# Fitting a nanobody to a cupin domain

A surface that mixes oily side chains with charged ones poses a chemical problem: a binder must cover the first without stripping water from the second and leaving them unpartnered. This site, on a cupin type-2 domain-containing protein from Pseudomonadota, offered such a mixture of aromatic rings, prolines, histidines and carboxylates. All structures and binding outcomes described here were computed, and none was measured.

Target sequence: MRSINISEKLALFSSHWDPHVVSDYNDNDVMVVKFKGEYPFHKHETTDDFFYVLEGEMIMDIEGKPSQVVKAGELFVVPKGVVHRPRAETEVKVLLIEPKGEPNSGDSDREPAPKPRI

Starting nanobody: QVQLQESGGGTVQPGGSLKLSCSAAPEDSLRGYNRGWFRQAPGQEREFVAGIFNFKGITYYADSVKGRFTISRDNAMNAVYLQMNSVKAEDTAVYYCAAAKDPGDIDKESNYDYWGQGTQVTVSS

In silico complex, binder last:
Amino acid sequence: MRSINISEKLALFSSHWDPHVVSDYNDNDVMVVKFKGEYPFHKHETTDDFFYVLEGEMIMDIEGKPSQVVKAGELFVVPKGVVHRPRAETEVKVLLIEPKGEPNSGDSDREPAPKPRI
Amino acid sequence: QVQLQESGGGTVQPGGSLKLSCSAAPEDSLRGYNRGWFRQAPGQEREFVAGIFNFKGITYYADSVKGRFTISRDNAMNAVYLQMNSVKAEDTAVYYCAAAKDPGDIDKESNYDYWGQGTQVTVSS
């Protein structure tokens, strides 16, 4: 086993809204993603949503609550069932941790598609 | 050079099922794009059917197909599917897949950058 350099992994892709798996951790995927702009409001019924900001600044909009600014070096966890959306005015780089095998939103009868691994 | 290709169209009886596929070429193109299905019956405007965002996999459906159609994707194969169940005569149309770079209103044609050539679905008794 060897350490994983996140900056080197981030340099392998330029696409936005496109999470890439960089490691396993128990039954979770550890991923990195880049994005700019707004994602639609959504919720996850059975899982929390984990965001750790690596570079830049993310804004988390939460239904019925003030938006939260999440700066580089900060993390934010959206509890299951909470309607939210991430957004960024300039490109942000984020580390995600998600359970393996989670179905797509609204498709509980389907096996989840694997994410790209780098 | 980037192309989307639909397959799986054909004739199906009312109440039956059909699965459409959409692949992208060249290999690995449009990974990370949001994908949608639209349809057009003769003499009608093209209308939204279903869409899936890449980032968190959220799905959206037109009211006319909710509970009957399911959109899904296979990132390993870089493919998107439309499972059509309990089909009705009004589902007869040419079905198009499409891809959008940025998350936006997934049901608006203007948000999509790439379109397939279409595959015919005919529901007949």
């Amino acid at each position: 086993m060897r350490s994983i350099n996140i900056s080197e992994k981030l340099a392998l892709f330029s696409s936005h809204w496109d999470p890439h798996v960089v490691s396993d951790y128990n039954d979770n995927d550890v991923m990195v993603v880049k994005f700019k702009g707004e994602y639609p409001f959504h919720k996850h019924e059975t899982t929390d949503d984990f965001f750790y900001v690596l570079e830049g600044e993310m804004i988390m909009d939460i239904e019925g609550k003030p938006s939260q600014v999440v700066k580089a070096g900060e993390l934010f966890v959206v509890p299951k069932g909470v309607v939210h959306r991430p957004r960024a005015e300039t490109e942000v780089k984020v580390l995600l941790i998600e359970p393996k095998g989670e179905p797509n939103s609204g498709d509980s009868d389907r096996e989840p598609a694997p994410k790209p691994r780098i | 050079q980037v192309q989307l290709q639909e397959s799986g169209g054909g004739t199906v009886q009312p109440g039956g099922s059909l699965k459409l596929s959409c692949s992208a070429a060249p290999e690995d193109s449009l990974r990370g794009y949001n994908r949608g299905w639209f349809r057009q019956a003769p003499g009608q405007e093209r209308e939204f059917v279903a869409g899936i965002f890449n980032f968190k996999g959220i799905t959206y459906y037109a009211d006319s197909v909710k509970g009957r159609f399911t959109i899904s994707r296979d990132n390993a194969m870089n493919a998107v599917y439309l499972q059509m169940n309990s089909v009705k005569a009004e589902d007869t149309a040419v079905y198009y897949c499409a891809a959008a770079k940025d998350p936006g209103d997934i049901d608006k044609e203007s948000n999509y950058d790439y379109w397939g050539q279409g595959t015919q679905v005919t529901v007949s008794s």

Numbering runs sequentially along each chain and follows no antibody scheme. In the starting model, the binder's CDR2 loop made most of the contacts, with F53, F55, K56 and I58 gathered around target Y39. Each candidate was made from, and compared with, the best design so far.

## F55A and G57D

F55A and G57D, within the binder's CDR2, were predicted to strongly disfavor binding. F55 had rested against target W17, P19, V33, Y39 and L96, while G57 only grazed the target. The candidate could not be placed reliably and was dropped. Losing a large ring from a hydrophobic patch is a plausible cause, although the new charge may also have mattered.

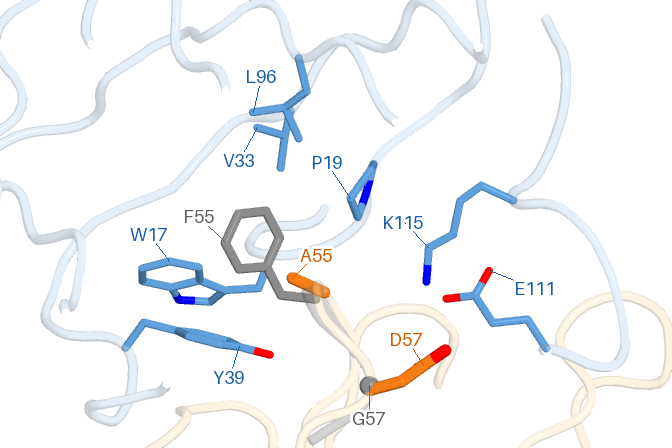
F55A and G57D near target W17, P19, V33, Y39 and L96, with old side chains gray, new ones orange and target residues blue. In every panel, a dashed line is a polar contact in that particular model; the text follows the consensus of the predictions, so the two can differ.

## F53Y and G57T

F53Y with G57T was evaluated for its effect on binding, and the prediction was favorable. Y53 kept the ring contact with target Y39 and P40, and T57 settled against target N104, which glycine had scarcely reached. Binder K56 gained contact with target H42, while framework N75 lost its hydrogen bond to the backbone of target P114. The added packing may explain the gain, though neither mutation could be credited alone. Both were carried forward.

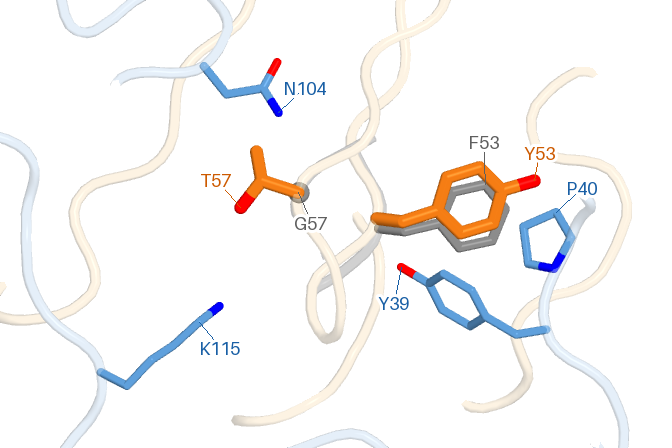
F53Y and G57T beside target Y39, P40 and N104.

## Y53W, N54Q and I58V

With Y53W, N54Q and I58V, the modelled interaction was severely undermined. W53 still lay against target Y39 and P40. Q54 hydrogen-bonded to target D18, replacing N54's backbone bond to target K115, and the shorter V58 no longer reached target P40. These modest shifts did not clearly account for so large a decline. None was kept.

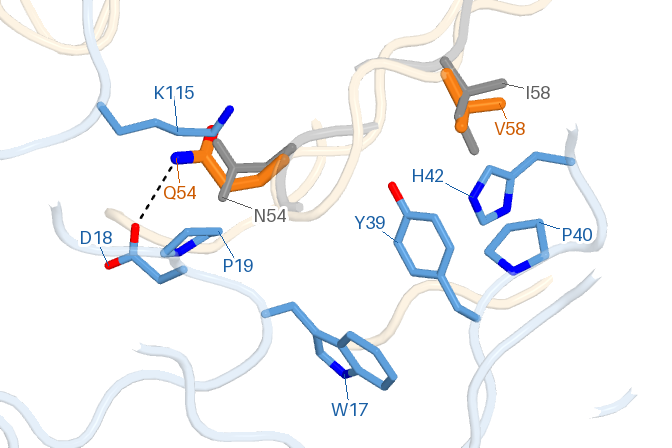
N54Q and I58V among target D18, Y39, P40, H42 and K115.

## G32S

G32S, within the binder's CDR1, was predicted to favor binding. Glycine had only brushed target D18, whereas serine packed against it. Neighboring binder R31 also gained a salt bridge to D18 and contact with target P116. A single mutation can thus act through its neighbor, perhaps here because serine, being less flexible than glycine, steadied the loop. This became the best design so far.

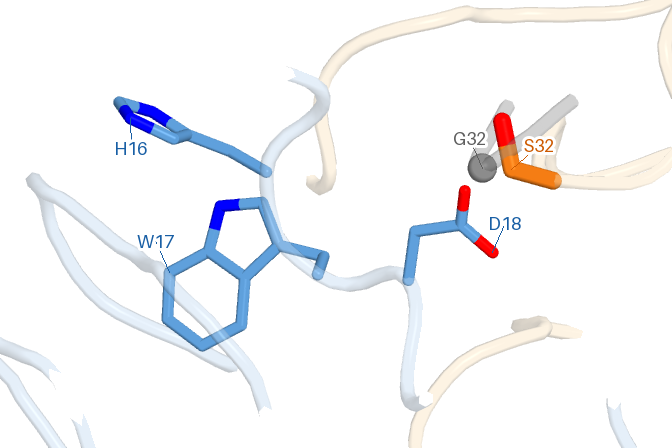
G32S beside target H16, W17 and D18.

## I58A

I58A was evaluated next, and the computed call was unfavorable. The branched CDR2 side chain had covered target Y39, P40 and H42, but alanine retained only a faint contact with H42. With no other mutation present, lost nonpolar packing was the likely explanation. I58 stayed.

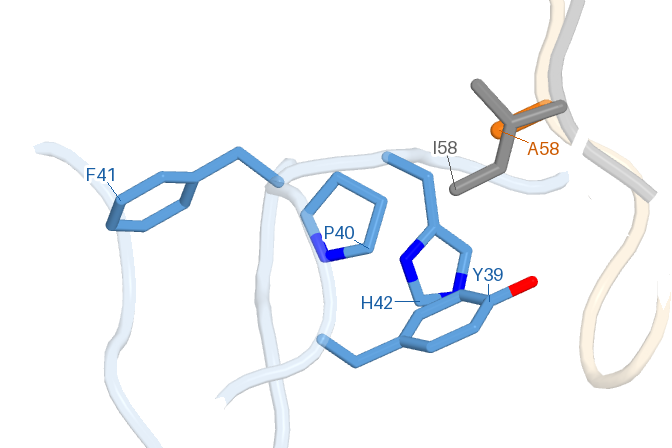
I58A facing target Y39, P40, F41 and H42.

## Y53K and K56Y

Due to Y53K and K56Y, the predicted interaction was greatly weakened. Binder K56 had packed against target Y39, H42, H44 and F51, formed salt bridges with D49 and E98, and hydrogen-bonded through its backbone to Y39. Lysine suits such surroundings because it carries a positive charge on a long hydrocarbon stem. With that charge and the ring at 53 both replaced, no dependable binding arrangement emerged, and the pair was discarded.

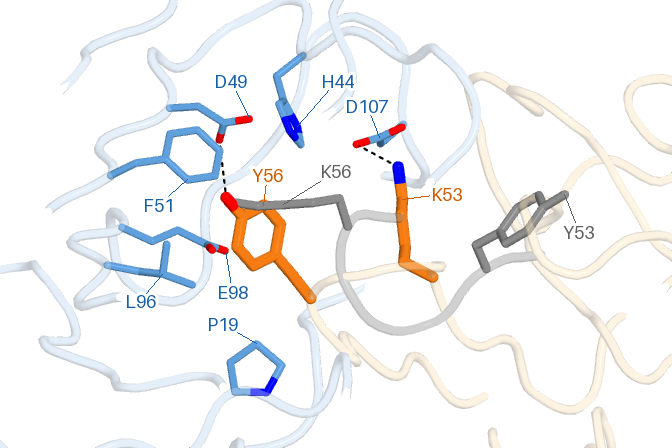
Y53K and K56Y, shown with target H44, D49, F51 and E98.

## Y53F and K56G

Y53F and K56G, both in CDR2, were expected to disfavor binding heavily. The candidate's position on the target was uncertain, and it was dropped. Phenylalanine at 53 had packed against target Y39 and P40 in the starting design, so suspicion fell mainly on glycine, which removed both the stem and the charge of K56.

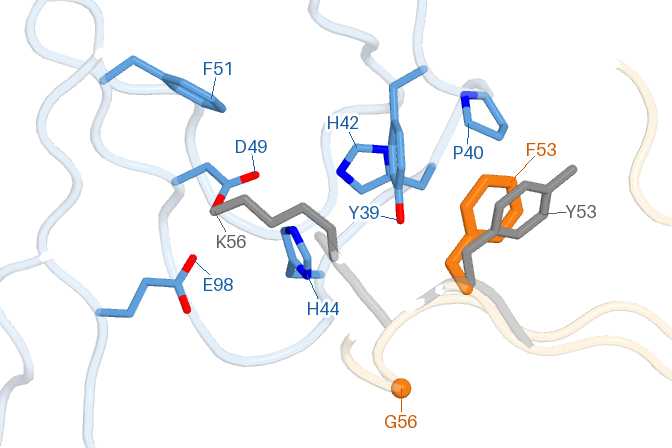
Y53F and K56G laid onto the earlier design's pose, near target Y39, P40, D49 and E98.

## K56N and P103M

For K56N with P103M, the predicted effect on binding was very unfavorable. Asparagine is short and neutral, so it could not reproduce lysine's salt bridges to target D49 and E98. In CDR3, P103 had leaned on target W17 and Y39, and methionine may have loosened that loop. No trustworthy placement resulted, and neither mutation was retained.

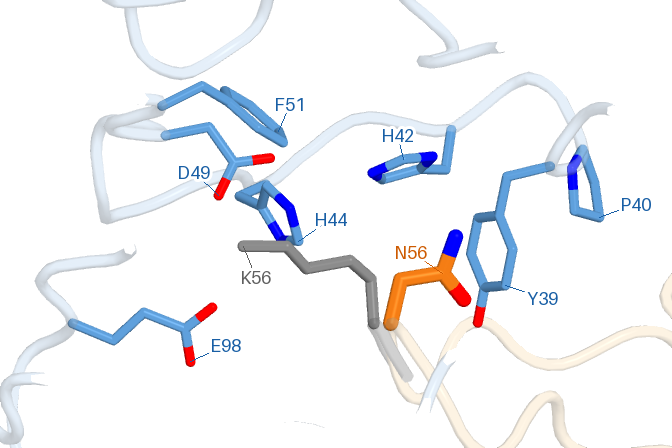
K56N laid onto the earlier design's pose, near target H42, H44, D49 and E98.

## Y53N and F55I

Y53N and F55I sharply undermined the computed interaction. Two CDR2 rings that had contacted target Y39 were removed together, and the model found no convincing fit. Isoleucine is hydrophobic but may lack the reach to span target W17 through L96, while asparagine offers little nonpolar surface. The pair was set aside.

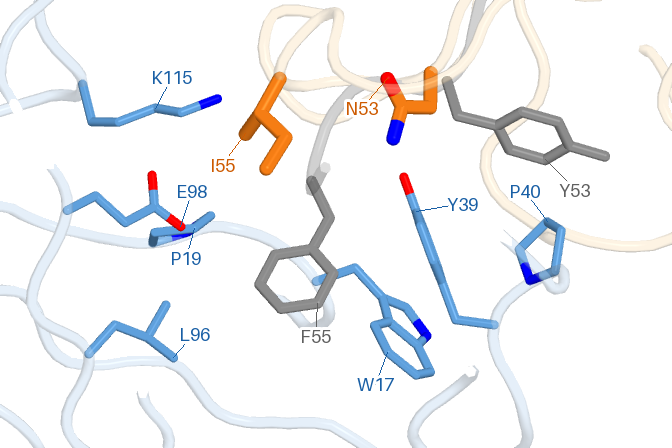
Y53N and F55I laid onto the earlier design's pose, near target W17, Y39, P40 and L96.

## K56Q and P103M

K56Q and P103M, within the binding loops, were predicted to disfavor binding strongly. M103 preserved contact with target W17 and Y39. Q56 hydrogen-bonded to target H42 and D49 and packed against H44, but lost the salt bridges and the contacts with Y39 and F51. Neutral hydrogen bonds seemed a poor substitute for charge pairing, although M103 may have shared the blame. Neither was kept.

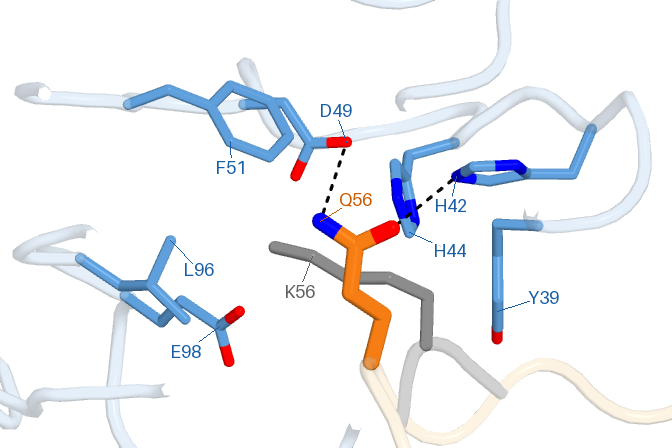
K56Q among target H42, H44, D49, F51 and E98.

## R31K and Y53D

R31K with Y53D was evaluated, and the modelled verdict was highly unfavorable. Lysine preserved the charge with which R31 had met target D18, though not arginine's flat, forked tip. Aspartate replaced a ring packed on target Y39 and P40, where shielding a carboxylate from water would probably be costly. The candidate could not be positioned with confidence and was dropped.

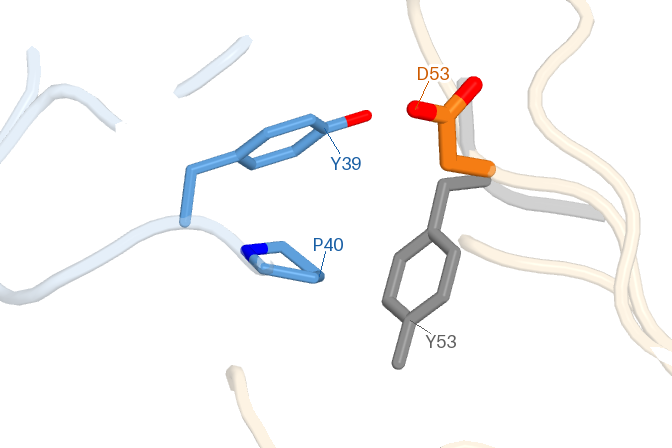
Y53D laid onto the earlier design's pose, beside target Y39 and P40.

## Y60M, D102E and D107S

Due to Y60M, D102E and D107S, the predicted interaction was reinforced. In CDR2, M60 gave up tyrosine's marginal contact with target P40 and F41. In CDR3, E102 just reached target W17, and position 107 made no persistent contact before or after. The contacts did not explain the gain. All three mutations were carried forward.

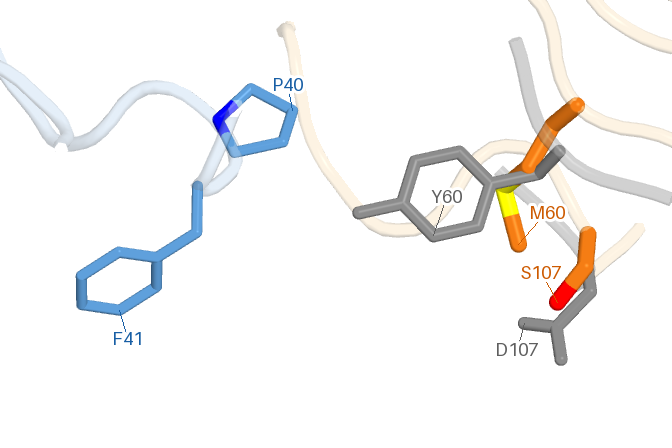
Y60M and D107S, shown with target P40 and F41.

## K56Y and I58L

K56Y and I58L, within CDR2, were predicted to disfavor binding. Y56 kept the backbone bond to target Y39, packed against Y39, H42, H44 and D49, and hydrogen-bonded to D49, but the salt bridges and F51 contact disappeared. L58 lost target P40. Elsewhere, binder N54 gained a hydrogen bond to target D18, while F55 lost its backbone bond to Y39.

The decline was milder than with Y53K and K56Y, hinting that tyrosine could partly fill lysine's place and that Y53K had contributed earlier. The pair was not kept.

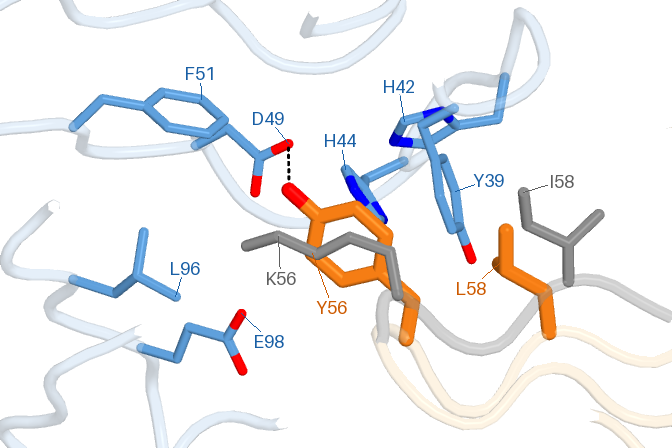
K56Y and I58L among target Y39, H42, H44, D49 and E98.

## Y53W, K56T and I58V

Y53W, K56T and I58V were assessed together, and the prediction was strongly unfavorable. No reliable arrangement appeared. W53 and V58 had both contacted the target in an earlier candidate, itself predicted to bind much less well, so short, uncharged T56 may have compounded an existing problem by abandoning target D49 and E98. All were discarded.

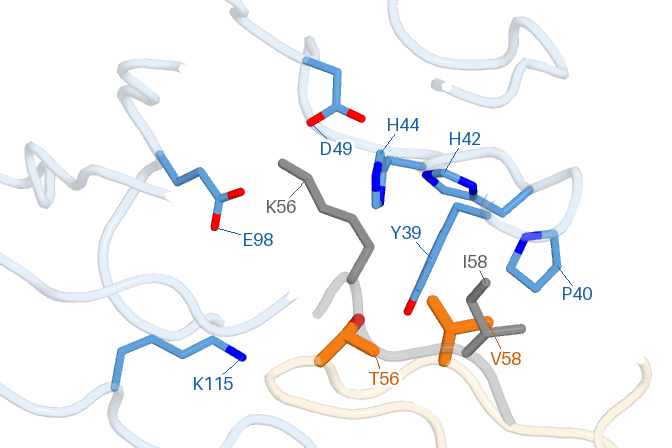
K56T and I58V laid onto the earlier design's pose, near target Y39, H42, D49 and E98.

## R31H, I52R and N54R

With R31H, I52R and N54R, the modelled interaction was badly undermined. Histidine, usually neutral, was unlikely to sustain R31's salt bridge to target D18. N54 had hydrogen-bonded with target W17 and K115, and I52 had made no lasting target contact, so bulky arginines there may have crowded CDR2. The candidate's placement remained unresolved, and it was dropped.

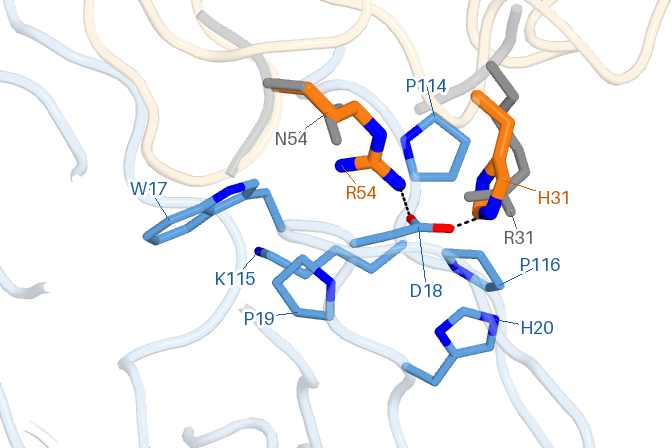
R31H and N54R near target W17, D18, K115 and P116.

## K56G and D105S

K56G in CDR2 and D105S in CDR3 were predicted to disfavor binding greatly. Again, no credible fit emerged. Because binder D105 had no stable target contact, the likelier cause was the loss of K56's packing and its salt bridges to target D49 and E98. Neither mutation was retained.

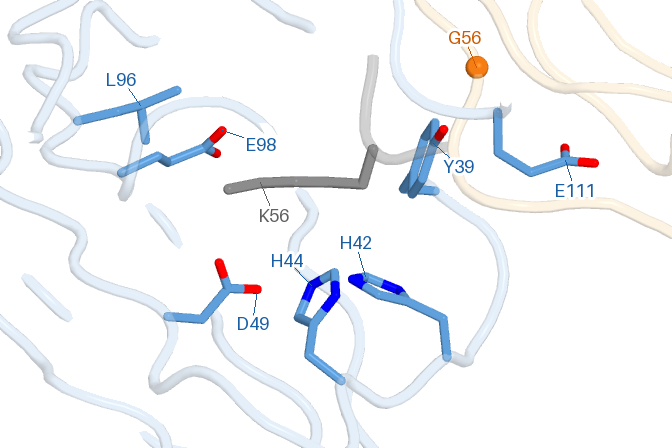
K56G laid onto the earlier design's pose, near target H42, H44, D49 and E98.

## R31K, Y53T and F55I

For R31K, Y53T and F55I, the computed call was very unfavorable. Small, branched side chains replaced both rings beside target Y39, while the partner of target D18 changed shape. Lost aromatic packing could explain why the binder had no well-defined position, but the contributions were inseparable. The candidate was set aside.

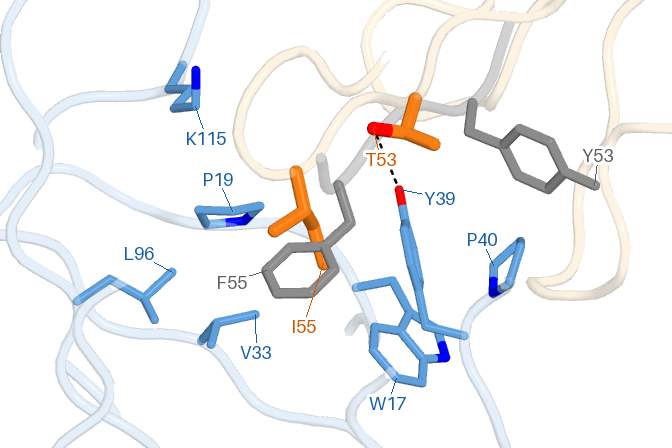
Y53T and F55I near target W17, P19, Y39, P40 and L96.

## F55Y and P103L

Due to F55Y and P103L, the predicted interaction was severely weakened. L103 still contacted target W17 and Y39. Y55 kept target W17, P19 and Y39 but lost V33 and L96, and the binder shifted. Binder R31 lost its salt bridge to target D18, and K56 lost its backbone bond to Y39 and its packing on H42. The added hydroxyl may have been unwelcome against the hydrophobic patch, although replacing proline could also have moved the binder. Neither was kept.

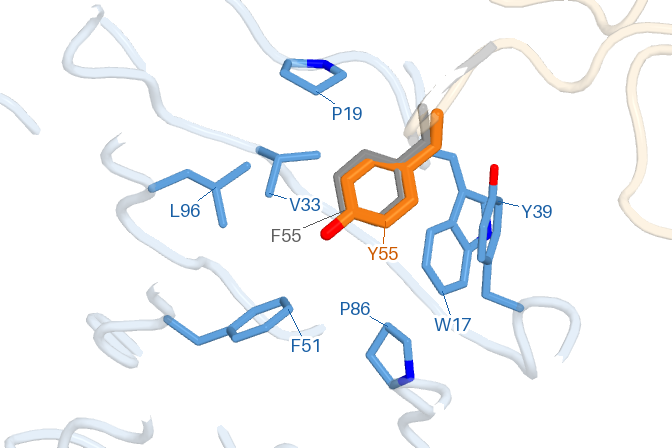
F55Y among target W17, P19, V33, Y39 and L96.

## What this target wants from a binder

The best design overall carried G32S, F53Y, G57T, Y60M, D102E and D107S. It was predicted to bind far better than the start, with moderate confidence in the modelled interface.

Final nanobody: QVQLQESGGGTVQPGGSLKLSCSAAPEDSLRSYNRGWFRQAPGQEREFVAGIYNFKTITMYADSVKGRFTISRDNAMNAVYLQMNSVKAEDTAVYYCAAAKEPGDISKESNYDYWGQGTQVTVSS

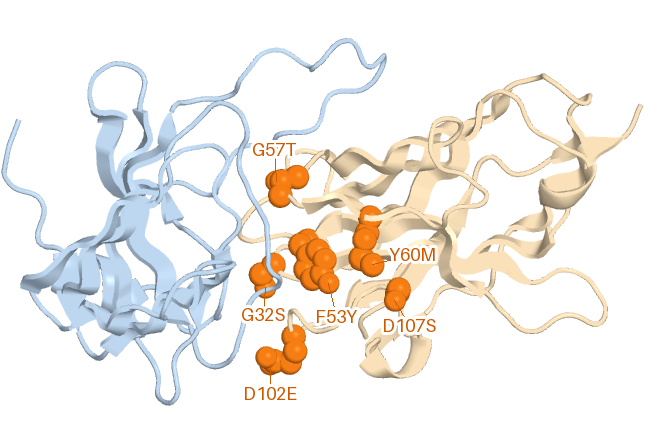
The final complex, with the target pale blue, the binder pale orange and side chains that differ from the start as orange spheres.

The predictions favored a CDR2 built around target Y39. They preferred phenylalanine at binder 55 for the hydrophobic patch, lysine at 56 for target D49 and E98, and tyrosine or phenylalanine at 53 with isoleucine at 58 to cover target Y39 and P40. Around this core, they favored S32 and R31 at target D18, T57 alongside Y53, N54 for hydrogen bonding, and P103 against target W17. Only positions 32 and 58 were changed alone, so the other preferences remain inferences from combinations.

The predictions argued against removing the charge at 56, losing the rings at 53 or 55, and shrinking 58. Even seemingly conservative changes, such as tyrosine at 55, deserve caution.